Antibody variants against a bacterial plasmid stabilization protein

Target, a plasmid stabilization protein: MRMIELLDAAEEDLARGAAFYASQSPGLGEYFLDALFSDIDSLLLYAGVHEEHHGFHRLLSRRFPFAIYYRADDEIIRVYAILDCRQAPGPLATRLSIPDE

Starting antibody Fv: VH: EVQLVESGGGLVQPGGSLRLSCAASGFTFYYSYMNWVRQAPGKGLEWVGEIESALFDYTTHYAESVKGRFTISRDDSKNSLYLQMNSLKTEDTAVYYCARGRGWDHATIGFPNQEYPWGQGTTVTVSS VL: DIVMTQTPLSLSVTPGQPASISCKSSQSLLDPYGRTYLNWVLQKPGQSPQRLIYEASKRESGVPDRFSGSGSGTDFTLKISRVEAEDVGVYYCMQYLSPTTFGQGTKLEIK

In silico complex, binder last:
């Protein structure tokens, strides 16, 4: 069974999302994390089936307007970024070190 | 394996102070909320308080019976949880356990079957 | 505070027979986002408490399948399909919606 690794930048993305939603309503930060970790854990079953964007697979969160960008090989699934879908073009290029397209 | 080891208990007079420690291993301490729970002799379990993870700025919550007297803190670099107890009363006499609260473990260190142990406890006796 | 009420407070069971413990909360443990904040915890004689069931019905790793949890909202049940000698101890329900509170405990003994 493959392992999942969150890179430091992806962990920081989760923290920012959680803090933002916690400021909106009591309990919402925890709900955000529950949803995002559930989406991430789904990669144990579904890594590799998601649409690719500039060499990374993109998993769309079921409950939040966030996208999870990852790569996978036979042994490990690496999550590189967890970004607000409404801001994806600019932040994605910066975060993944790819040209703006 | 998950382990939680409490220390720092002892005999103290009413009005005194004591600091408990809890060493944690085997789980992602950084993401986990942590709790203190106590059990007075011959009584049931009583929640003392909680500290949230770094993701929520280490926010603390306390049972009304200890609010203003007890302070929970943590050091994620040492995987350690602390309970500072001041103005101790005889009703604070109990075995004190640290316990893992809510956490967001995932497959980064291993896979998801989380053992959720409580420590063995440390005994605090508040007596004249 | 959310009051947790367990019944019975004491239970004597012949080995191999089923046991059932009820827990009622003074308010719903279901949050607006669909999560249920109830755990079942066992404290065996001379030992620290250990979690058996989380989120009302999910069995902790290493817990035998003879243990099951059910219920939602305010009414919860822990069932042991066939009680064994190692199951003796005090069973607590606990909620952690806010702030954490425990039931009074149910002492399970073997007849």
């Amino acid at each position: 069974m493959r392992m999942i690794e969150l890179l430091d930048a992806a962990e920081e993305d989760l923290a920012r999302g959680a803090a933002f939603y916690a400021s909106q309503s009591p309990g919402l930060g925890e709900y955000f994390l529950d949803a995002l970790f559930s989406d991430i854990d789904s990669l144990l079953l579904y890594a590799g089936v998601h649409e690719e964007h500039h060499g990374f697979h993109r998993l769309l969160s079921r409950r939040f307007p966030f996208a999870i960008y990852y790569r996978a090989d036979d042994e490990i699934i690496r999550v590189y970024a967890i970004l607000d879908c409404r801001q994806a073009p600019g932040p994605l290029a910066t975060r993944l070190s790819i040209p703006d397209e | 394996e998950v382990q939680l080891v409490e220390s720092g208990g002892g005999l103290v007079q009413p009005g005194g102070s004591l600091r408990l420690s809890c060493a944690a291993s085997g789980f992602t301490f950084y993401y986990s909320y942590m709790n203190w729970v106590r059990q007075a002799p011959g009584k049931g379990l009583e929640w003392v308080g909680e500290i949230e993870s770094a993701l929520f700025d280490y926010t603390t919550h306390y049972a009304e019976s200890v609010k203003g007297r007890f302070t929970i803190s943590r050091d994620d670099s040492k995987n350690s949880l602390y309970l500072q107890m001041n103005s101790l009363k005889t009703e604070d006499t109990a075995v004190y356990y640290c316990a893992r609260g809510r956490g967001w473990d995932h497959a980064t260190i291993g896979f998801p079957n989380q053992e959720y142990p409580w420590g063995q406890g440390t005994t605090v006796t508040v007596s004249s | 505070d959310i009051v947790m009420t367990q019944t019975p407070l004491s239970l004597s069971v012949t080995p191999g027979q089923p046991a059932s413990i009820s827990c009622k909360s003074s308010q719903s443990l279901l949050d607006p986002y669909g999560r249920t904040y109830l755990n079942w915890v066992l404290q065996k004689p001379g030992q620290s408490p250990q979690r058996l069931i989380y989120e009302a019905s999910k069995r902790e790793s290493g817990v035998p399948d003879r243990f099951s949890g059910s219920g939602s909202g305010t009414d919860f049940t822990l069932k042991i399909s066939r009680v064994e000698a190692e199951d003796v101890g005090v069973y607590y329900c606990m909620q952690y919606l806010s702030p954490t509170t425990f039931g009074q405990g149910t002492k399970l003994e073997i007849k």

The site was mostly helical. The target's Leu14, Ala15, Ala18, Leu33 and Phe37, with Ile4 and Leu6 from a strand, offered a nonpolar surface flanked by acidic Glu11, Glu30, Asp34 and Asp41. Numbering is sequential along each chain, and residues without a heavy-chain or light-chain label belong to the target. All complexes were modelled, so both contacts and binding outcomes are predictions rather than measurements. Each candidate was built on and compared with the baseline, the best design up to that point.

1. Heavy-chain R102N/H106W, in CDR-H3, was expected to hurt binding. The arginine had formed a salt bridge with Asp34, and the histidine had rested against Leu6 and Phe37. Lost charge or added bulk may have mattered, but the candidate could not be placed reliably.

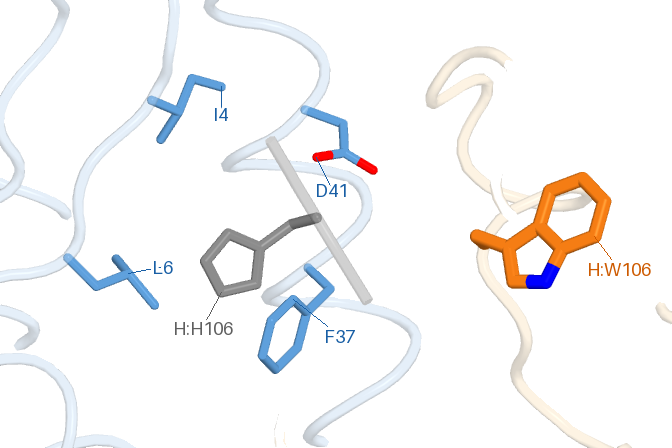
Heavy-chain H106W is overlaid on the earlier pose, with the old side chain gray, the new one orange, and target Ile4, Leu6, Phe37 and Asp41 blue. Each close-up shows one of several predicted models, with close polar atoms joined by dashes; the discussion ignores those that don't recur across predictions.

2. With heavy-chain T108D and light-chain R35T, the modelled interface deteriorated. The original CDR-H3 threonine had no stable contact, whereas the CDR-L1 arginine had paired with Asp34. Losing that charge seemed the likelier cause, though the new pose was uncertain.

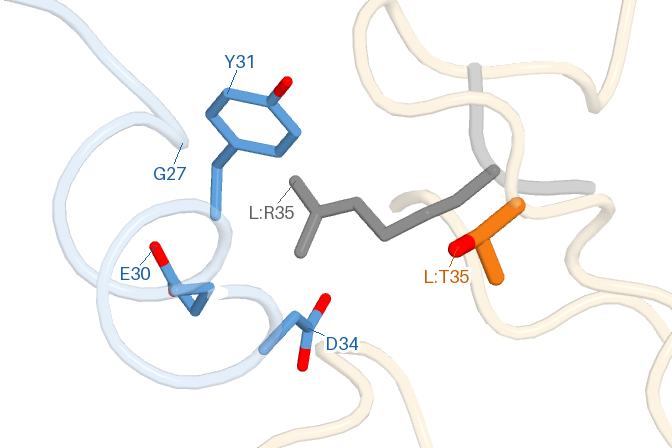
Light-chain R35T is overlaid on the earlier pose near target Glu30, Tyr31 and Asp34.

3. Heavy-chain R102N/W104R with light-chain R35Y was expected to hurt. All three original residues had engaged Asp34, and the tryptophan had also covered Glu30, Leu33 and Phe37. No dependable pose showed whether the replacements recovered any of this.

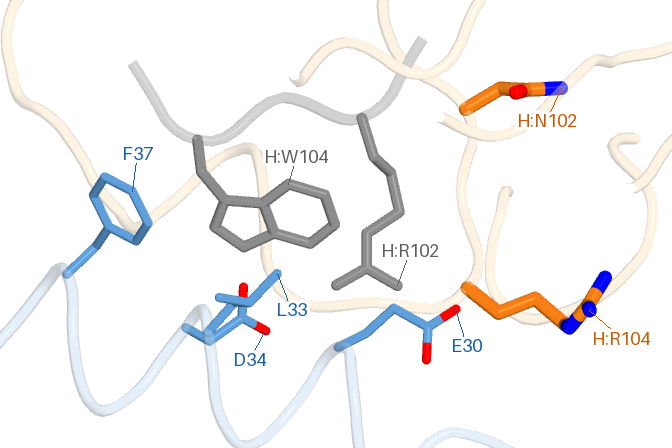
Heavy-chain R102N/W104R is overlaid on the earlier pose near target Leu33, Asp34 and Phe37.

4. Heavy-chain W104Y/A107G made the modelled interface deteriorate. Tyrosine offered less ring surface for Leu33 and Phe37, and glycine may have loosened the loop where alanine had grazed Asp41. An uncertain pose left both explanations open.

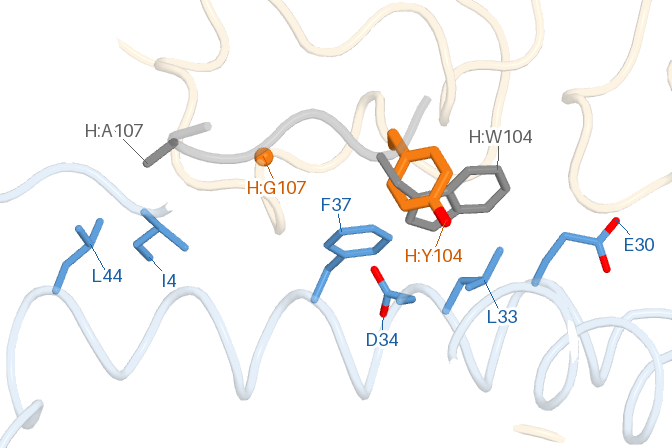
Heavy-chain W104Y/A107G appears with target Leu33, Asp34, Phe37 and Leu44.

5. Heavy-chain E52Y/F56M/D105Y was expected to hurt. It removed a negative charge near Glu30 and an aspartate that brushed Phe37, but also the CDR-H2 ring lying across Ala18, Ala22, Gly29, Glu30 and Leu33. Lost packing may have outweighed reduced repulsion, although the new contacts were unresolved.

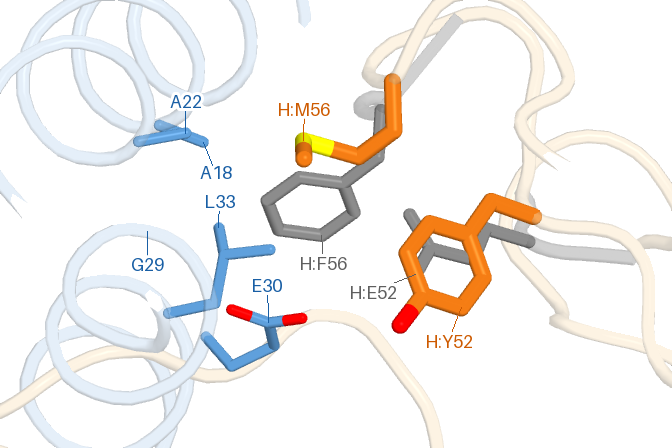
Heavy-chain E52Y/F56M is overlaid on the earlier pose near target Ala18, Glu30 and Leu33.

6. After heavy-chain W104I and light-chain Y33F, the modelled interface deteriorated. Isoleucine could not reproduce tryptophan's hydrogen bond to Asp34, while the light-chain ring that had touched Leu28 and Tyr31 lost only its hydroxyl. The former seemed more disruptive, but no reliable pose emerged.

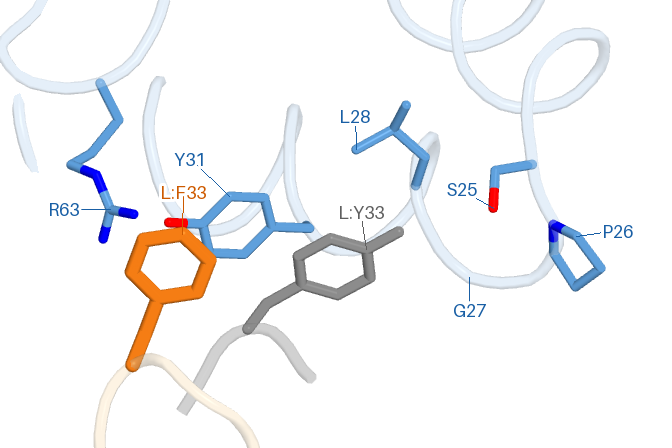
Light-chain Y33F is overlaid on the earlier pose near target Leu28 and Tyr31.

7. Heavy-chain L55I/F56S was expected to hurt. The leucine had met Ala15 and Leu33, beside the phenylalanine's broad footprint. Small, polar serine plausibly left nonpolar surface uncovered, though the candidate's placement was unclear.

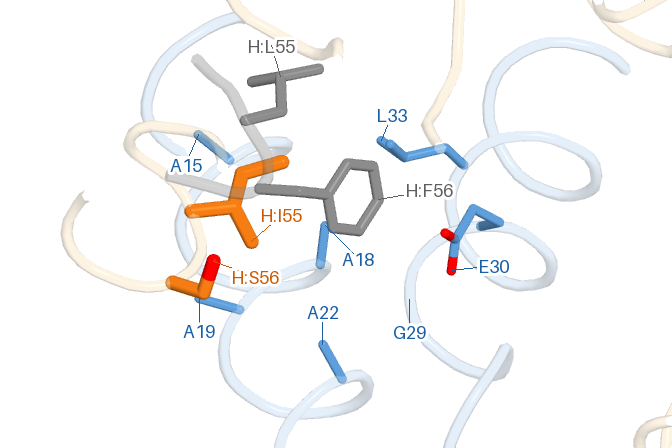
Heavy-chain L55I/F56S appears with target Ala15, Ala18, Gly29 and Leu33.

8. When heavy-chain Y31E was combined with light-chain Y33L, the modelled interface deteriorated. The heavy-chain tyrosine had hydrogen-bonded to Glu11 and touched Phe37, and the light-chain one had met Leu28 and Tyr31. Glu11 may have repelled the new glutamate, but the pose was too uncertain to tell.

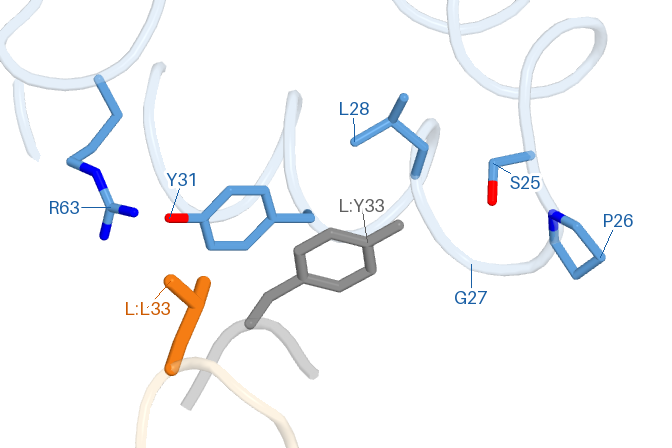
Light-chain Y33L is overlaid on the earlier pose near target Leu28 and Tyr31.

9. Heavy-chain W104I/A107V was expected to hurt. It gave up the indole that had engaged Asp34 and Phe37 and enlarged a residue near Asp41. Two beta-branched side chains may have suited the loop poorly, though no trustworthy pose confirmed it.

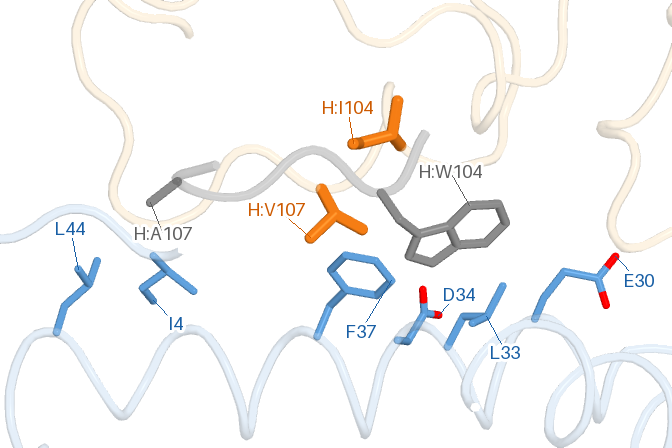
Heavy-chain W104I/A107V is overlaid on the earlier pose near target Asp34, Phe37 and Leu44.

10. With heavy-chain L55F and light-chain Y33F, the modelled interface improved, and this candidate replaced the start as the baseline. The pose shifted, and heavy-chain Phe55 kept leucine's contacts with Ala15 and Leu33 while reaching Leu14 and Phe37. The light-chain ring retained its partners, so fuller nonpolar packing was the likelier reason, although the edits were not separated.

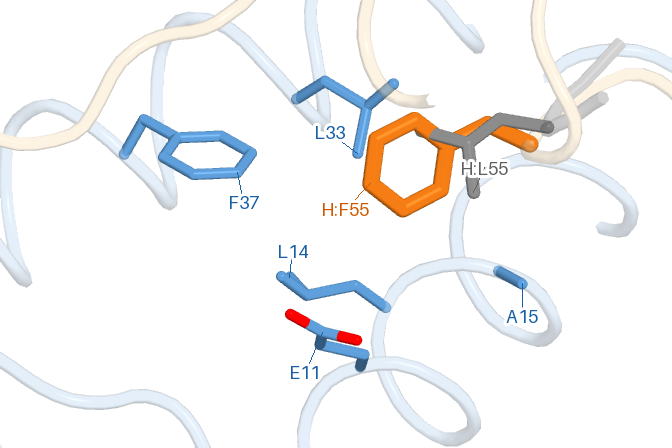
Heavy-chain L55F appears with target Leu14, Ala15, Leu33 and Phe37.

11. Heavy-chain Y30K/A54K with light-chain F33Y was expected to help greatly, and all three edits entered the baseline. In CDR-H1, heavy-chain Tyr30 had hydrogen-bonded to Glu11, while heavy-chain Ala54 in CDR-H2 had lacked a stable partner. Both lysines now formed salt bridges with Glu11, suggesting a gain from complementary charge. The restored light-chain tyrosine touched Tyr31 but not Leu28, and heavy-chain Ile109 reached Leu44.

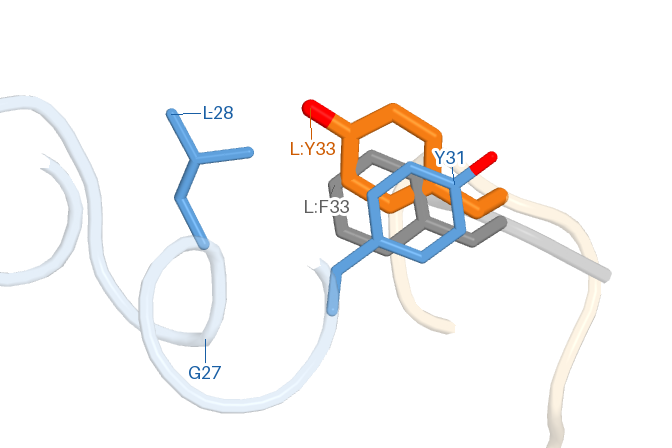
Light-chain F33Y appears with target Gly27, Leu28 and Tyr31.

12. Heavy-chain W104Y with light-chain Y33F left predicted binding about level, and the baseline stood. The new tyrosine gave up Glu30 and Leu33 but kept the Asp34 hydrogen bond and Phe37 packing, apparently an adequate substitute here. The light-chain ring stayed against Tyr31.

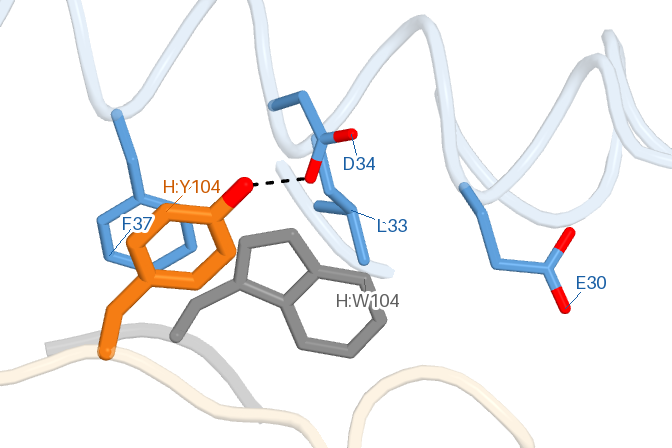
Heavy-chain W104Y appears with target Glu30, Leu33, Asp34 and Phe37.

13. Heavy-chain Y33L/W104S was expected to make little difference and was not kept. The tyrosine's hydrogen bond to Glu30 and all the tryptophan's contacts disappeared. In a shifted pose, heavy-chain Arg102 lost its salt bridge with Asp34, while heavy-chain His106 hydrogen-bonded to that aspartate. The contacts did not fully explain why so much loss was tolerated.

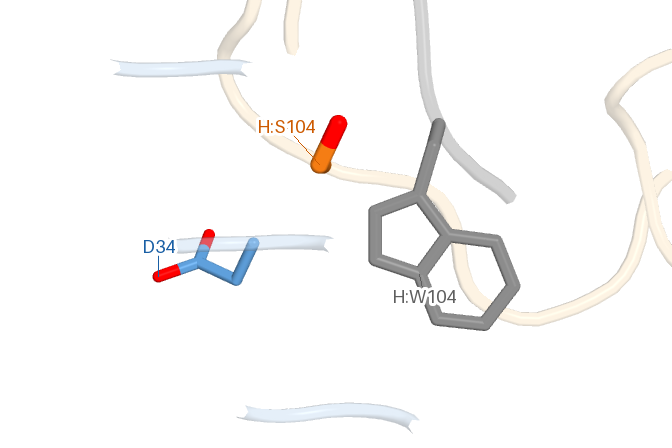
Heavy-chain W104S appears near target Asp34, with the old binder overlaid on the new pose.

14. Under heavy-chain F55I/F56W, the modelled interface deteriorated sharply. Isoleucine did not reach Leu14, tryptophan added Ala22, and heavy-chain Lys54 lost its salt bridge with Glu11. The altered shapes may have unsettled CDR-H2 enough to break that neighbouring charge pair.

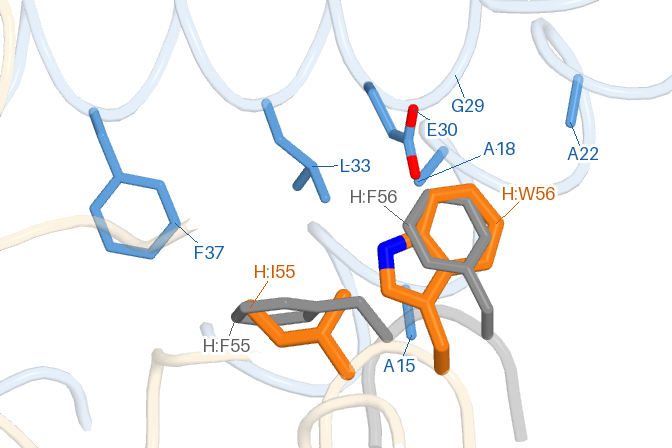
Heavy-chain F55I/F56W appears with target Ala15, Ala22, Leu33 and Phe37.

15. Heavy-chain H106P/A107G was expected to help and became the baseline. Proline kept histidine's packing against Ile4, Leu6 and Phe37, without its hydrogen bond to the Ile4 backbone. Glycine preserved alanine's backbone hydrogen bond to Asp41, and heavy-chain Phe55 gained contact with Glu11. A compact nonpolar ring or a better loop shape may have contributed, but the contacts alone gave no clear reason.

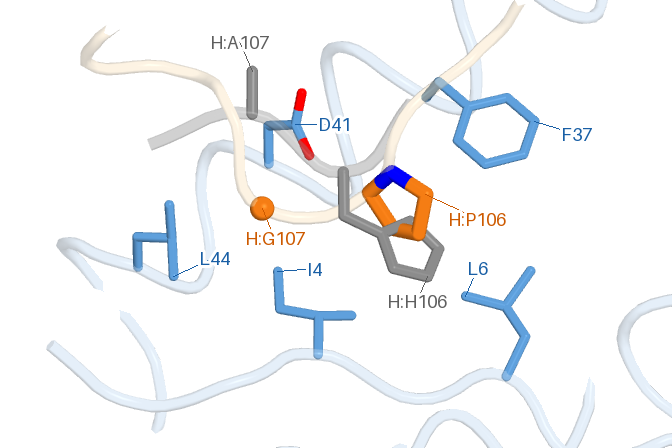
Heavy-chain H106P/A107G appears with target Ile4, Leu6, Phe37 and Asp41.

16. Heavy-chain F56Y with light-chain Y33F was expected to hurt. The new tyrosine added hydrogen bonds to the backbone of Gly29 and Glu30, the light-chain ring met Tyr31, and heavy-chain Trp104 traded Glu30 for Ile4, Ile40 and Asp41. However, heavy-chain Arg102 lost its Asp34 salt bridge and heavy-chain Tyr31 left Phe37. Accommodating the hydroxyl may have cost more than its bonds returned.

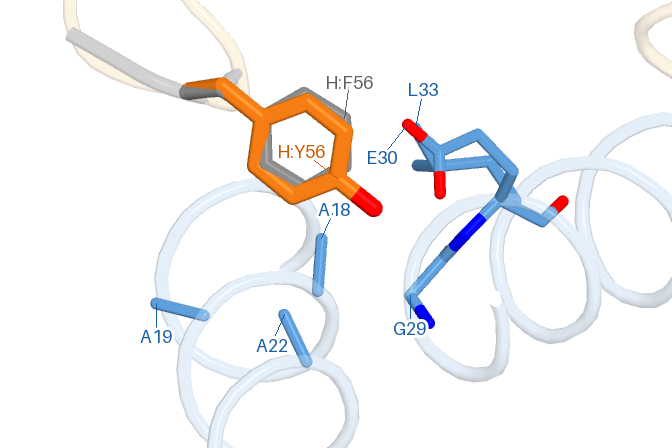
Heavy-chain F56Y appears with target Ala18, Gly29, Glu30 and Leu33.

17. With heavy-chain F56P/R102S, the modelled interface deteriorated. Proline touched only Ala18 and Ala19, abandoning Gly29, Glu30 and Leu33, and serine merely grazed Glu30, with no salt bridge to Asp34. The pose moved and heavy-chain Tyr33 lost its Glu30 hydrogen bond, so both packing and polar losses probably contributed.

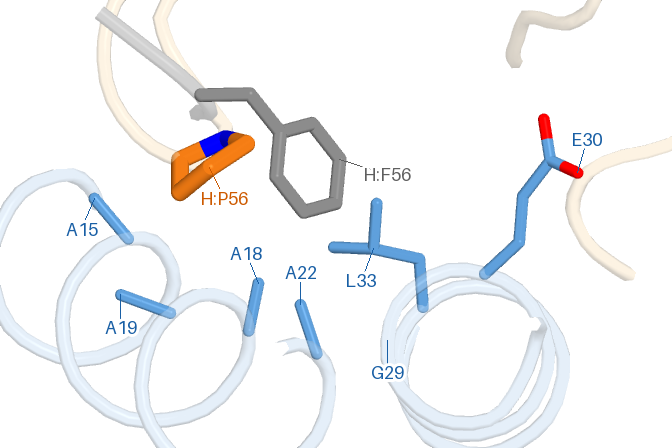
Heavy-chain F56P appears with target Ala18, Ala19, Gly29 and Leu33.

18. Heavy-chain F56W/D105K was expected to hurt badly. Tryptophan kept phenylalanine's partners and added Ala22, while lysine, like the aspartate before it, hardly met the target. These contacts did not explain the drop, but both candidates with heavy-chain Trp56 fared very poorly, suggesting that its ring was too large.

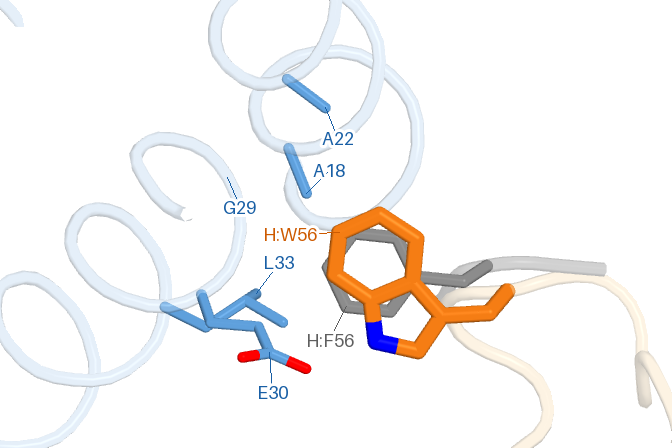
Heavy-chain F56W appears with target Ala18, Ala22, Gly29 and Leu33.

Candidate 15 was the best overall, predicted to bind far better than the start. It carried heavy-chain Y30K/A54K/L55F/H106P/A107G and the original light chain.

Final design: VH: EVQLVESGGGLVQPGGSLRLSCAASGFTFKYSYMNWVRQAPGKGLEWVGEIESKFFDYTTHYAESVKGRFTISRDDSKNSLYLQMNSLKTEDTAVYYCARGRGWDPGTIGFPNQEYPWGQGTTVTVSS VL: DIVMTQTPLSLSVTPGQPASISCKSSQSLLDPYGRTYLNWVLQKPGQSPQRLIYEASKRESGVPDRFSGSGSGTDFTLKISRVEAEDVGVYYCMQYLSPTTFGQGTKLEIK

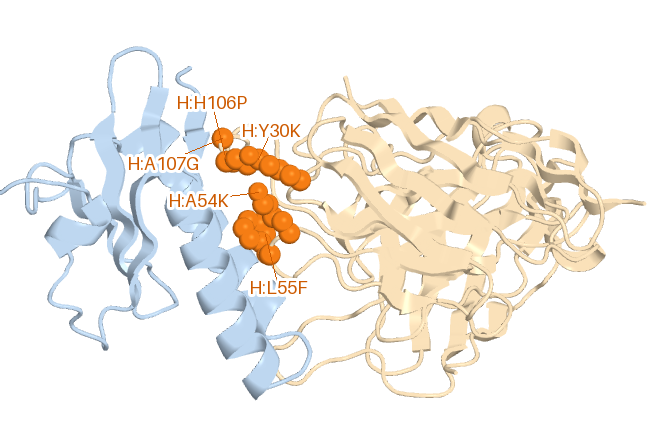
The final complex shows the target in pale blue, the binder in pale orange, and side chains differing from the start as orange spheres.

Against this target, the predictions favored a nonpolar heavy-chain core edged with positive charges and hydrogen-bond donors. Heavy-chain Phe55 and Phe56 covered the helical surface around Leu33, while heavy-chain Pro106, paired with Gly107, met Ile4, Leu6 and Phe37. Around them, heavy-chain Lys30, Tyr31 and Lys54 engaged Glu11, heavy-chain Tyr33 engaged Glu30, and heavy-chain Arg102 and Trp104 engaged Asp34. Heavy-chain positions 33 and 104 tolerated smaller residues on an improved baseline, and light-chain position 33 showed no consistent preference.

Because edits always came in groups, preferences at single positions remained inferences. Within that limit, the predictions argued against replacing heavy-chain Phe56, especially with tryptophan, using isoleucine at heavy-chain position 55, removing the arginines near Asp34, or placing an acidic side chain beside Glu11.